# Mutations in a nanobody against a PAAR domain-containing protein

The target was a PAAR domain-containing protein from Burkholderiaceae.

Target sequence, possibly one domain of the protein: MKSPIRKGDKLQHGGEVSSGSPWTEFLSKPLARKGDDAICDLHGPTVIDEGADHFADRDNKPFALDGHRCACGCQLISSLQNVHIE

Starting nanobody, numbered sequentially rather than by an antibody scheme: EVQLVESGGGLVQPGGSLTLSCAASGFTLGINVMAWYRQAPGKKRELVAGIARGGLAIYMDSVKGRFTISRDNAKNSVYLQMNSLRAEDTAVYYCATDTSDTGVDRFIYDYDLWGQGTLVTVSS

In silico complex, binder last:
């Protein structure tokens, strides 16, 4: 099951996603992609380092999903657990 | 002059399938987010599935793995394939879109253009 990540969603040890798509929003928050910025409370500034295998944004950045990792190793936690991308 | 028209609703047994269609007139669907909503009696209208102009599809938990949204821009239409239907899927189904041209695909609850709805009843 693959829930999308938005700007503002949390990292597993604290922090949040700090950037997102200029083109795609869910309930007024941009969807996040591999390469988007995050701030990790343990590791400081980082980037999302994983994305969906089959779904990319208009600039070919794969959309980030629940449980995907940032470069610092911390996992993303979706605020949209009831929403799924296919 | 601008409108959405749903069709394909009806009575179906549990476990059955239906395909809903949403045809647009007076505008071109290829640049809009399209979404399906449903409203059961006495309940709030809820999002079921949505599709962005690039083909990104999203599904709510209650329908994931059972419903598939698709679009056919040549026919100016969006479809909802509903499989493994359950009694709790009984509702009026609406298609909706955002007619503003901001260049942003928005999955929201308050779109500005809605169809009239098509009734789906799942009953043995």
């Amino acid at each position: 099951m693959k829930s999308p990540i938005r700007k503002g969603d949390k990292l597993q040890h604290g922090g949040e996603v700090s950037s997102g798509s200029p083109w795609t929003e869910f309930l007024s928050k941009p969807l996040a992609r591999k390469g988007d910025d995050a701030i990790c409370d343990l590791h400081g500034p980082t980037v999302i380092d994983e994305g969906a295998d089959h779904f990319a944004d208009r600039d070919n950045k794969p959309f980030a999903l629940d449980g995907h990792r940032c470069a610092c190793g911390c996992q993303l936690i979706s605020s949209l657990q009831n929403v799924h991308i296919e | 002059e601008v409108q959405l028209v749903e069709s394909g609703g009806g009575l179906v047994q549990p476990g059955g399938s239906l395909t809903l269609s949403c045809a647009a007139s007076g505008f071109t669907l290829g640049i809009n987010v399209m979404a399906w909503y449903r409203q059961a009696p006495g309940k709030k209208r809820e999002l079921v599935a949505g599709i962005a102009r690039g083909g990104l599809a999203i599904y709510m938990d209650s329908v994931k793995g059972r419903f598939t949204i698709s679009r056919d821009n040549a026919k100016n239409s969006v479809y909802l394939q509903m499989n493994s239907l359950r009694a709790e899927d009984t509702a009026v189904y609406y298609c909706a879109t955002d007619t503003s041209d901001t260049g942003v695909d928005r999955f929201i609850y308050d779109y500005d253009l809605w169809g009239q709805g098509t009734l789906v009843t799942v009953s043995s």

All structures were computed models of target and binder, and all binding outcomes were predictions rather than measurements.

## L56N

Leu56, in the binder's CDR2, lay against target Phe55, Phe63 and Ile85. The predicted verdict on L56N was a severely impaired binder. The model could no longer place the nanobody reliably, so no contacts could be assigned to Asn56. A polar amide probably suited this hydrophobic patch poorly. The starting design remained the baseline.

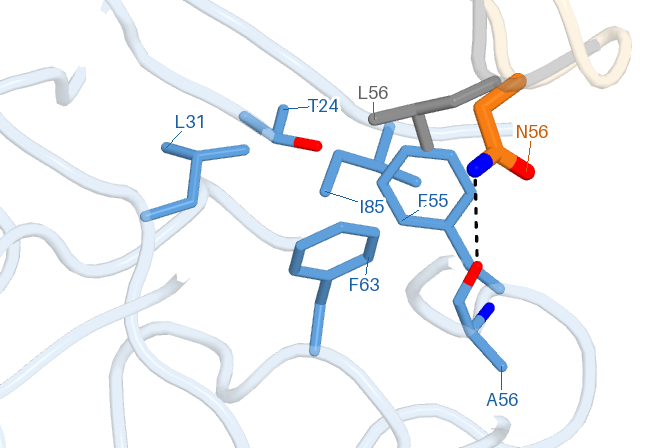
L56N near target Phe55, Phe63 and Ile85, with the old side chain gray, the new one orange and target residues blue. Only one of the repeated predictions is pictured each time, with dashes for its possible hydrogen bonds; the text counts only contacts that most of the models share.

## L29S/Y109D

Binder Leu29, in CDR1, had no consistent target contact, while Tyr109, in CDR3, rested on target Leu27. The computed effect of L29S/Y109D on binding was favorable. Ser29 stayed off the interface, Asp109 still met target Leu27, and binder Leu47 lost contact with target Phe26. These contacts did not explain the gain, and neither mutation was tested alone. Both entered the baseline.

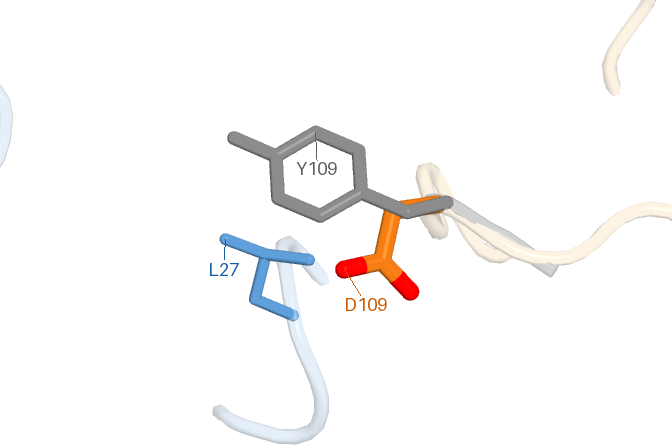
Y109D beside target Leu27.

## Y59F

Tyr59, in CDR2, was hydrogen-bonded backbone to backbone with target His84 and leaned on target Glu86. Against the baseline, the predicted binding of Y59F was judged about equivalent. Phe59 kept these interactions, suggesting that the hydroxyl contributed little. Tyr59 was retained.

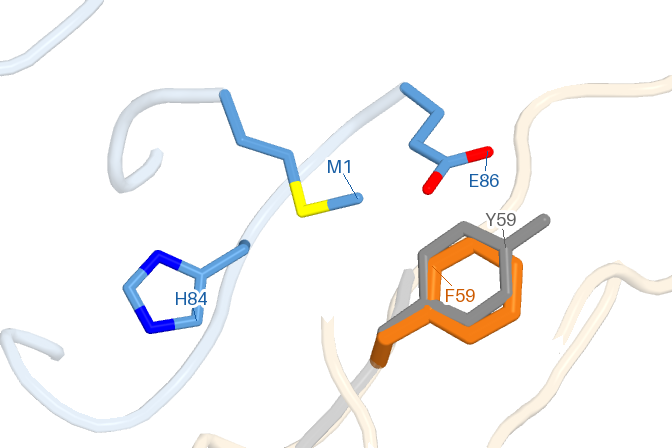
Y59F with target Met1, His84 and Glu86.

## N32E/I108W

Asn32, in CDR1, had no lasting contact with the target, and Ile108, in CDR3, only grazed target Leu27. After N32E/I108W, predicted affinity was roughly level with the baseline. Glu32 found no steady partner. Trp108 lay against target Phe26 and Leu27, but binder Ile58 lost target Val83 and binder Asp109 lost target Leu27. The gains and losses may have cancelled. Neither mutation was kept.

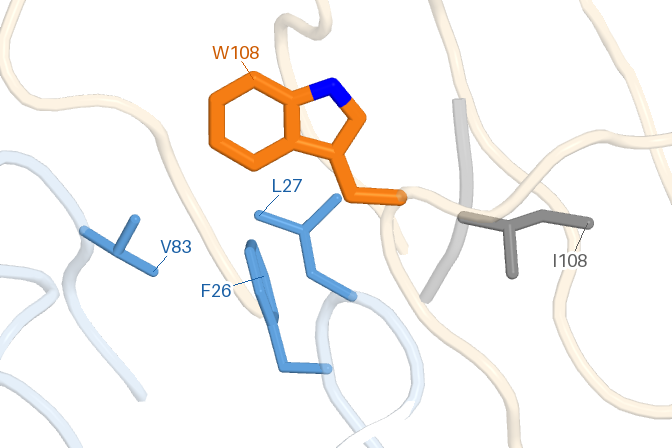
I108W with target Phe26, Leu27 and Val83.

## V104I

Val104, in CDR3, sat against target Trp23 and Glu25. The modelled consequence of V104I was preserved binding. Ile104 touched target Glu25 but no longer Trp23, so that aromatic contact appeared dispensable. The baseline kept valine.

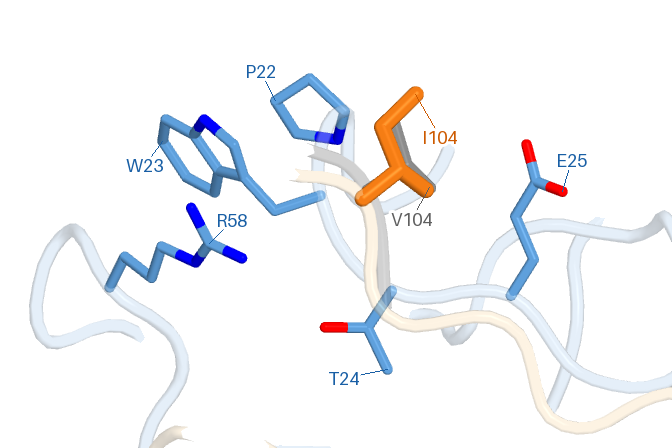
V104I near target Trp23 and Glu25.

## F107L

Phe107, in CDR3, paired its backbone with those of target Glu25 and Leu27 and set its ring against target Phe26. For F107L, the computed verdict was a greatly impaired binder. Leu107 kept the backbone bonds and still touched target Phe26, so the contacts alone did not explain the size of the loss. A broad, flat ring may have fitted its aromatic neighbour more closely than a smaller, branched side chain could. Phe107 stayed.

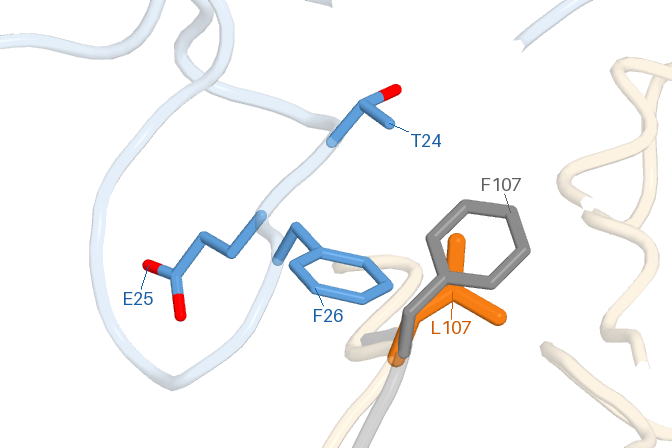
F107L with target Thr24, Glu25 and Phe26.

## D105G

Asp105, in CDR3, made main-chain hydrogen bonds with target Trp23 and Glu25 and a salt bridge with target Arg58. The predicted effect of D105G on binding was unfavorable.

Gly105 preserved the main-chain bonds but lost the salt bridge, and binder Arg53 came close to the likewise positive target Arg58. Binder Val104 and Asp109 also lost target Trp23 and Leu27, respectively. Removing the arginine's side-chain partner and loosening the loop were both plausible causes. The mutation was dropped.

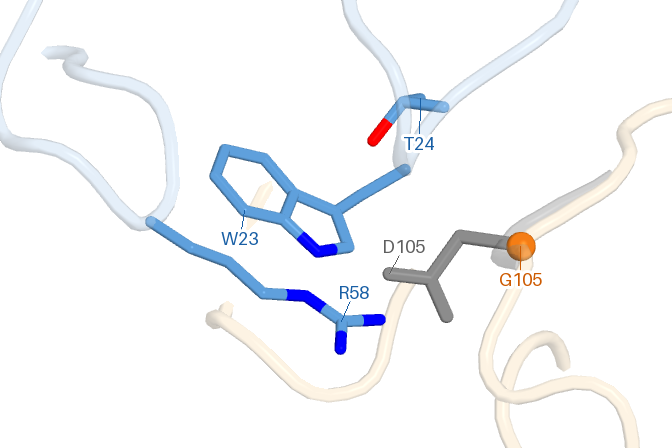
D105G with target Trp23, Thr24 and Arg58.

## D105E

The same binder aspartate, partner to target Arg58, was next lengthened by a methylene group. The modelled binding of D105E was judged comparable to the baseline's. Glu105 held the backbone bonds and salt bridge and touched target Thr24, while binder Val104 lost target Trp23. Either acid seemed able to reach the arginine. Asp105 was retained.

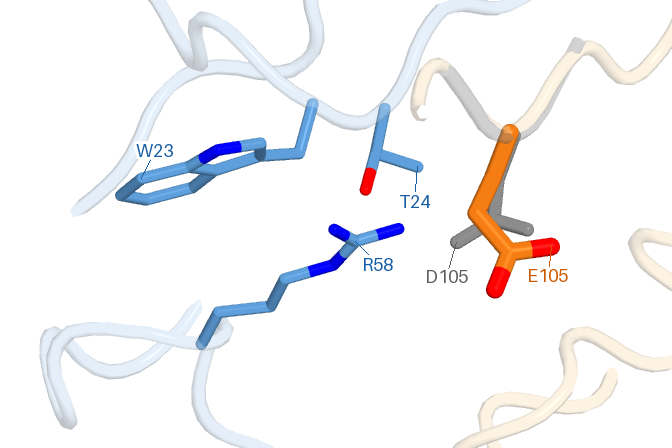
D105E with target Trp23, Thr24 and Arg58.

## I108G

Binder Ile108 made only glancing contact with target Leu27. After I108G, the binder showed a predicted gain in affinity over the baseline. Gly108 just brushed target Phe26 and Leu27. Binder Leu47 regained target Phe26, while binder Asp109 lost target Leu27.

Glycine added little contact itself, but its backbone freedom may have let CDR3 settle more comfortably. Simple relief of crowding seemed less likely, since tryptophan had been tolerated here alongside N32E. I108G joined the baseline.

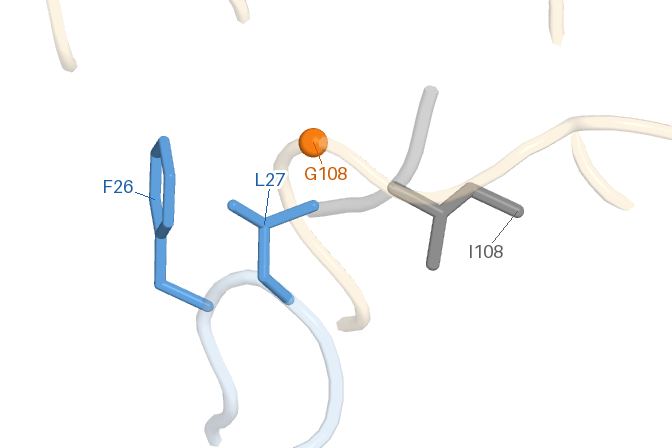
I108G beside target Phe26 and Leu27.

## A57I

Ala57, in CDR2, met target Glu86 only through backbone hydrogen bonding. The predicted consequence of A57I was strengthened binding. Ile57 kept that pairing and also laid its side chain against Glu86. Binder Tyr59 shifted its side-chain contact from target Glu86 to His84, and binder Asp61 lost its hydrogen bond to that histidine.

Isoleucine favors an extended backbone, so it may have steadied the pairing with the target strand while adding contact area. A57I was carried into the baseline.

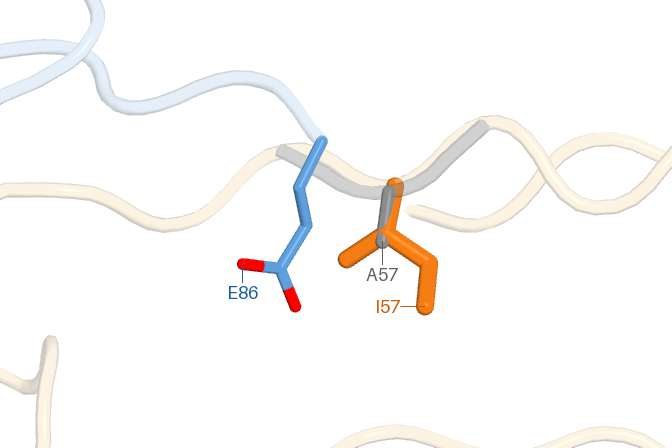
A57I beside target Glu86.

## I57A/D105E

Binder Ile57 lay along target Glu86, while binder Asp105 paired with the target backbone, touched target Thr24 and formed a salt bridge with target Arg58. The modelled verdict on I57A/D105E was an impaired binder.

Ala57 kept only its backbone bonding, and binder Tyr59 returned from target His84 to Glu86. Glu105 held its polar interactions but lost target Thr24, and binder Val104 lost target Trp23. The earlier single mutations pointed to I57A as the likelier cause, although D105E had been tested on a different baseline. Neither was adopted.

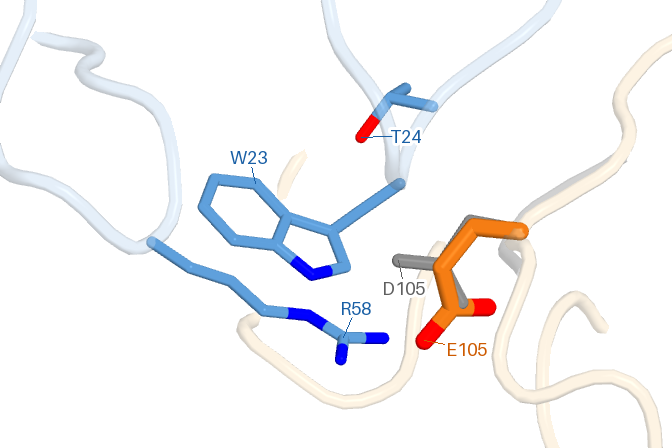
D105E, from I57A/D105E, with target Trp23, Thr24 and Arg58.

## L56R

In this baseline, binder Leu56 nestled against target Phe63 and Ile85. The computed effect of L56R on binding was strongly unfavorable. Arg56 still reached target Phe63 but lost Ile85 and brought its positive charge near target Arg58. The side chain of binder Ile57 also left target Glu86. Repulsion probably compounded the problem inferred for asparagine, a polar group on a hydrophobic patch. Leu56 stayed.

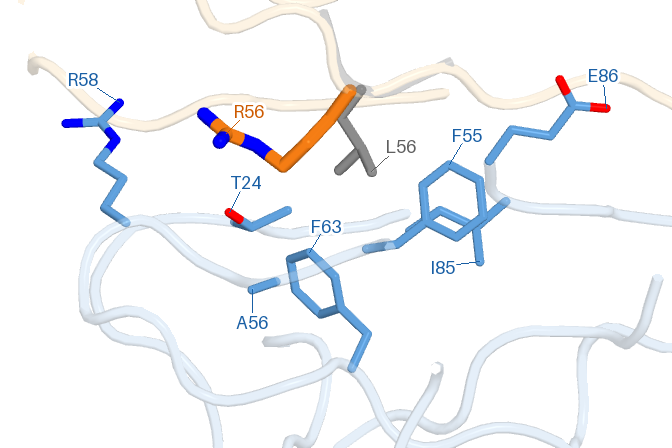
L56R with target Phe55, Arg58, Phe63, Ile85 and Glu86.

## I58T

Ile58, in CDR2, contacted both target Phe26 and Ile85. Compared with the baseline, the predicted binding of I58T was judged worse. Thr58 reached only the phenylalanine. Threonine shares isoleucine's branching but is shorter and more polar, so it probably covered this nonpolar surface less well. The baseline was unchanged.

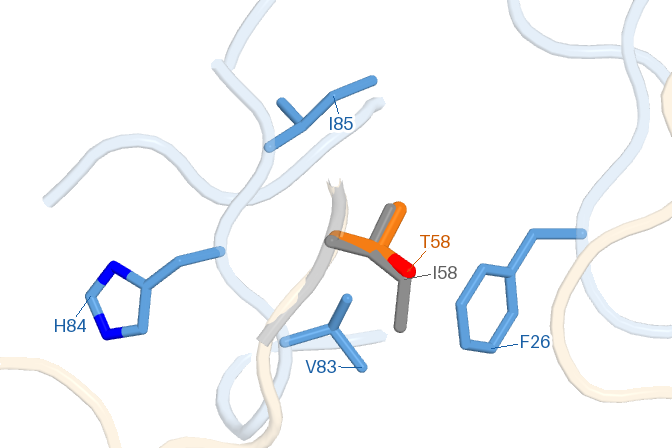
I58T with target Phe26, Val83, His84 and Ile85.

## G103E/R106K

In CDR3, the backbone of Gly103 was hydrogen-bonded to target Arg58, and Arg106 made only marginal contact with target Glu25. After G103E/R106K, expected affinity was about on a par with the baseline. Glu103 kept the backbone bond without forming a salt bridge, and Lys106 remained peripheral. Neither side chain appeared to contribute much, and neither was carried forward.

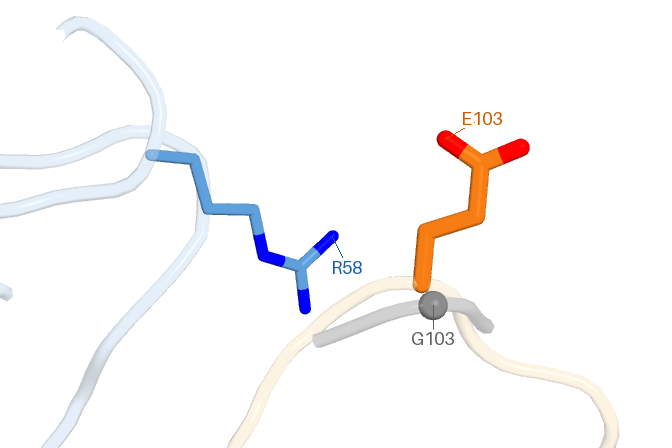
G103E beside target Arg58.

## V104H

Binder Val104 still rested against target Trp23 and Glu25. The computed consequence of V104H was essentially preserved binding. His104 stayed on target Trp23 and hydrogen-bonded to the backbone of target Pro22, but gave up Glu25. The exchange seemed roughly even, and valine was retained.

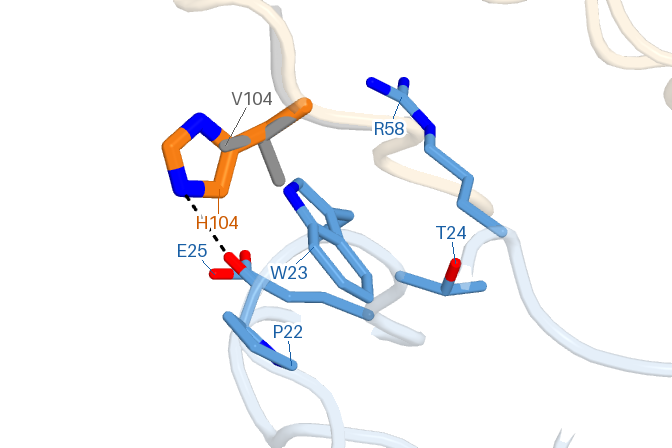
V104H near target Pro22, Trp23 and Glu25.

## V104K

Lysine next replaced binder Val104, the neighbour of target Trp23 and Glu25. The predicted verdict on V104K was a roughly equivalent binder. Lys104 touched target Trp23 and formed a salt bridge with target Glu25. The cost of desolvating the charges and ordering a long side chain may have offset their attraction. The baseline again kept valine.

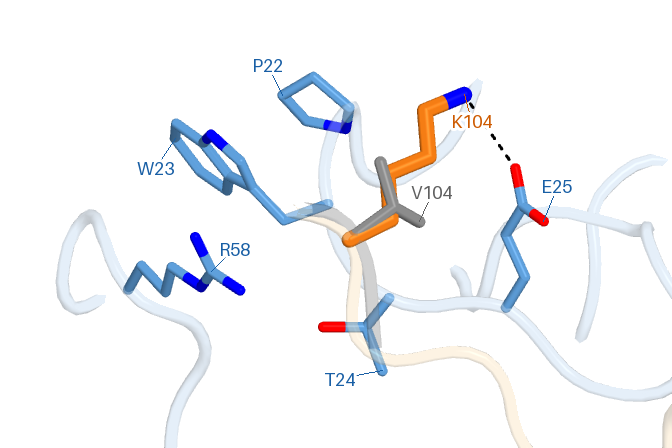
V104K near target Trp23, Glu25 and Arg58.

## D105T

Besides its backbone pairing, binder Asp105 touched target Thr24 and held the salt bridge to target Arg58. The modelled effect of D105T on binding was about neutral. Thr105 kept the pairing and the Thr24 contact and hydrogen-bonded to the arginine, while binder Phe107 lost its own contact with target Thr24. Together with the glycine and glutamate variants, this suggested that a polar partner for target Arg58 sufficed, even without a charge. Asp105 stayed.

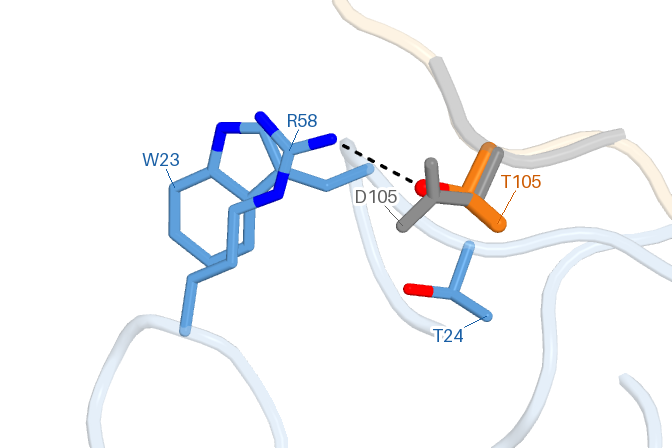
D105T with target Trp23, Thr24 and Arg58.

## I57Y

Binder Ile57 engaged target Glu86 through both backbone and side chain. The predicted binding of I57Y was judged worse than the baseline's. Tyr57 kept both kinds of contact, but the side chain of binder Tyr59 moved from target His84 to Glu86, the arrangement also seen with Ala57. Bulk alone therefore seemed insufficient, and isoleucine's shape or its influence on Tyr59 may have mattered more. Ile57 was retained.

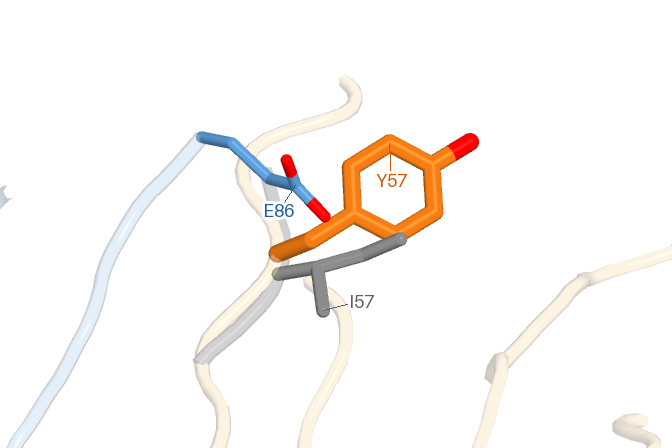
I57Y beside target Glu86.

## Final design: L29S/A57I/I108G/Y109D

The last baseline was the best design overall. It was predicted to bind far better than the starting nanobody, and its interface was modelled with confidence.

Final sequence: EVQLVESGGGLVQPGGSLTLSCAASGFTSGINVMAWYRQAPGKKRELVAGIARGGLIIYMDSVKGRFTISRDNAKNSVYLQMNSLRAEDTAVYYCATDTSDTGVDRFGDDYDLWGQGTLVTVSS

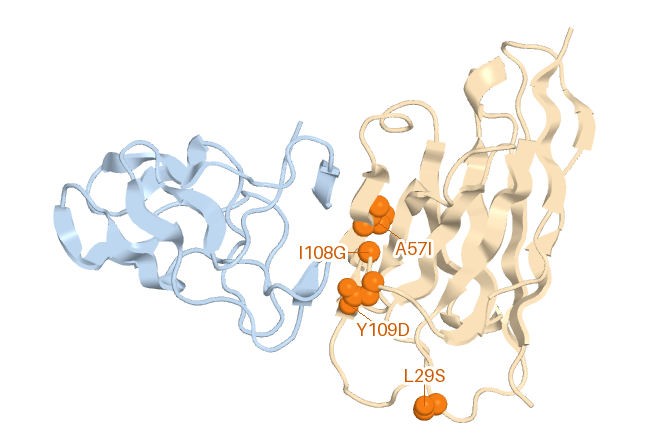
The final complex, with the target pale blue, the binder pale orange and the side chains that differ from the start as orange spheres.

## What the predictions favored for this target

The predictions favored a binder that paired its backbone with two stretches of the target. Binder residues 57, 59 and 61 ran along target Glu86, His84 and Asn82, while binder residues 105 and 107 bonded to target Trp23, Glu25 and Leu27.

Around this pairing, the models preferred well-fitted hydrophobic side chains on the binder: leucine at 56 for target Phe63 and Ile85, isoleucine at 58 for target Phe26 and Ile85, and phenylalanine at 107 for target Phe26. At binder position 57, isoleucine outperformed both alanine and tyrosine. Position 105 did best with a side chain able to bond to target Arg58, whether aspartate, glutamate or threonine.

Glycine was favored over isoleucine at binder position 108. Binder Ser29 and Asp109 were supported only as a pair; in the final model, Asp109 hydrogen-bonded to target Ser28 but also sat near the like-charged target Glu25. Binder positions 59, 103, 104 and 106 tolerated the substitutions tried, and new polar contacts at 104 brought no clear benefit.

The binder changes most strongly disfavored were polar or positive residues at 56 and leucine in place of the ring at 107. The predictions also argued against a smaller, polar residue at 58 and against removing the side chain at 105.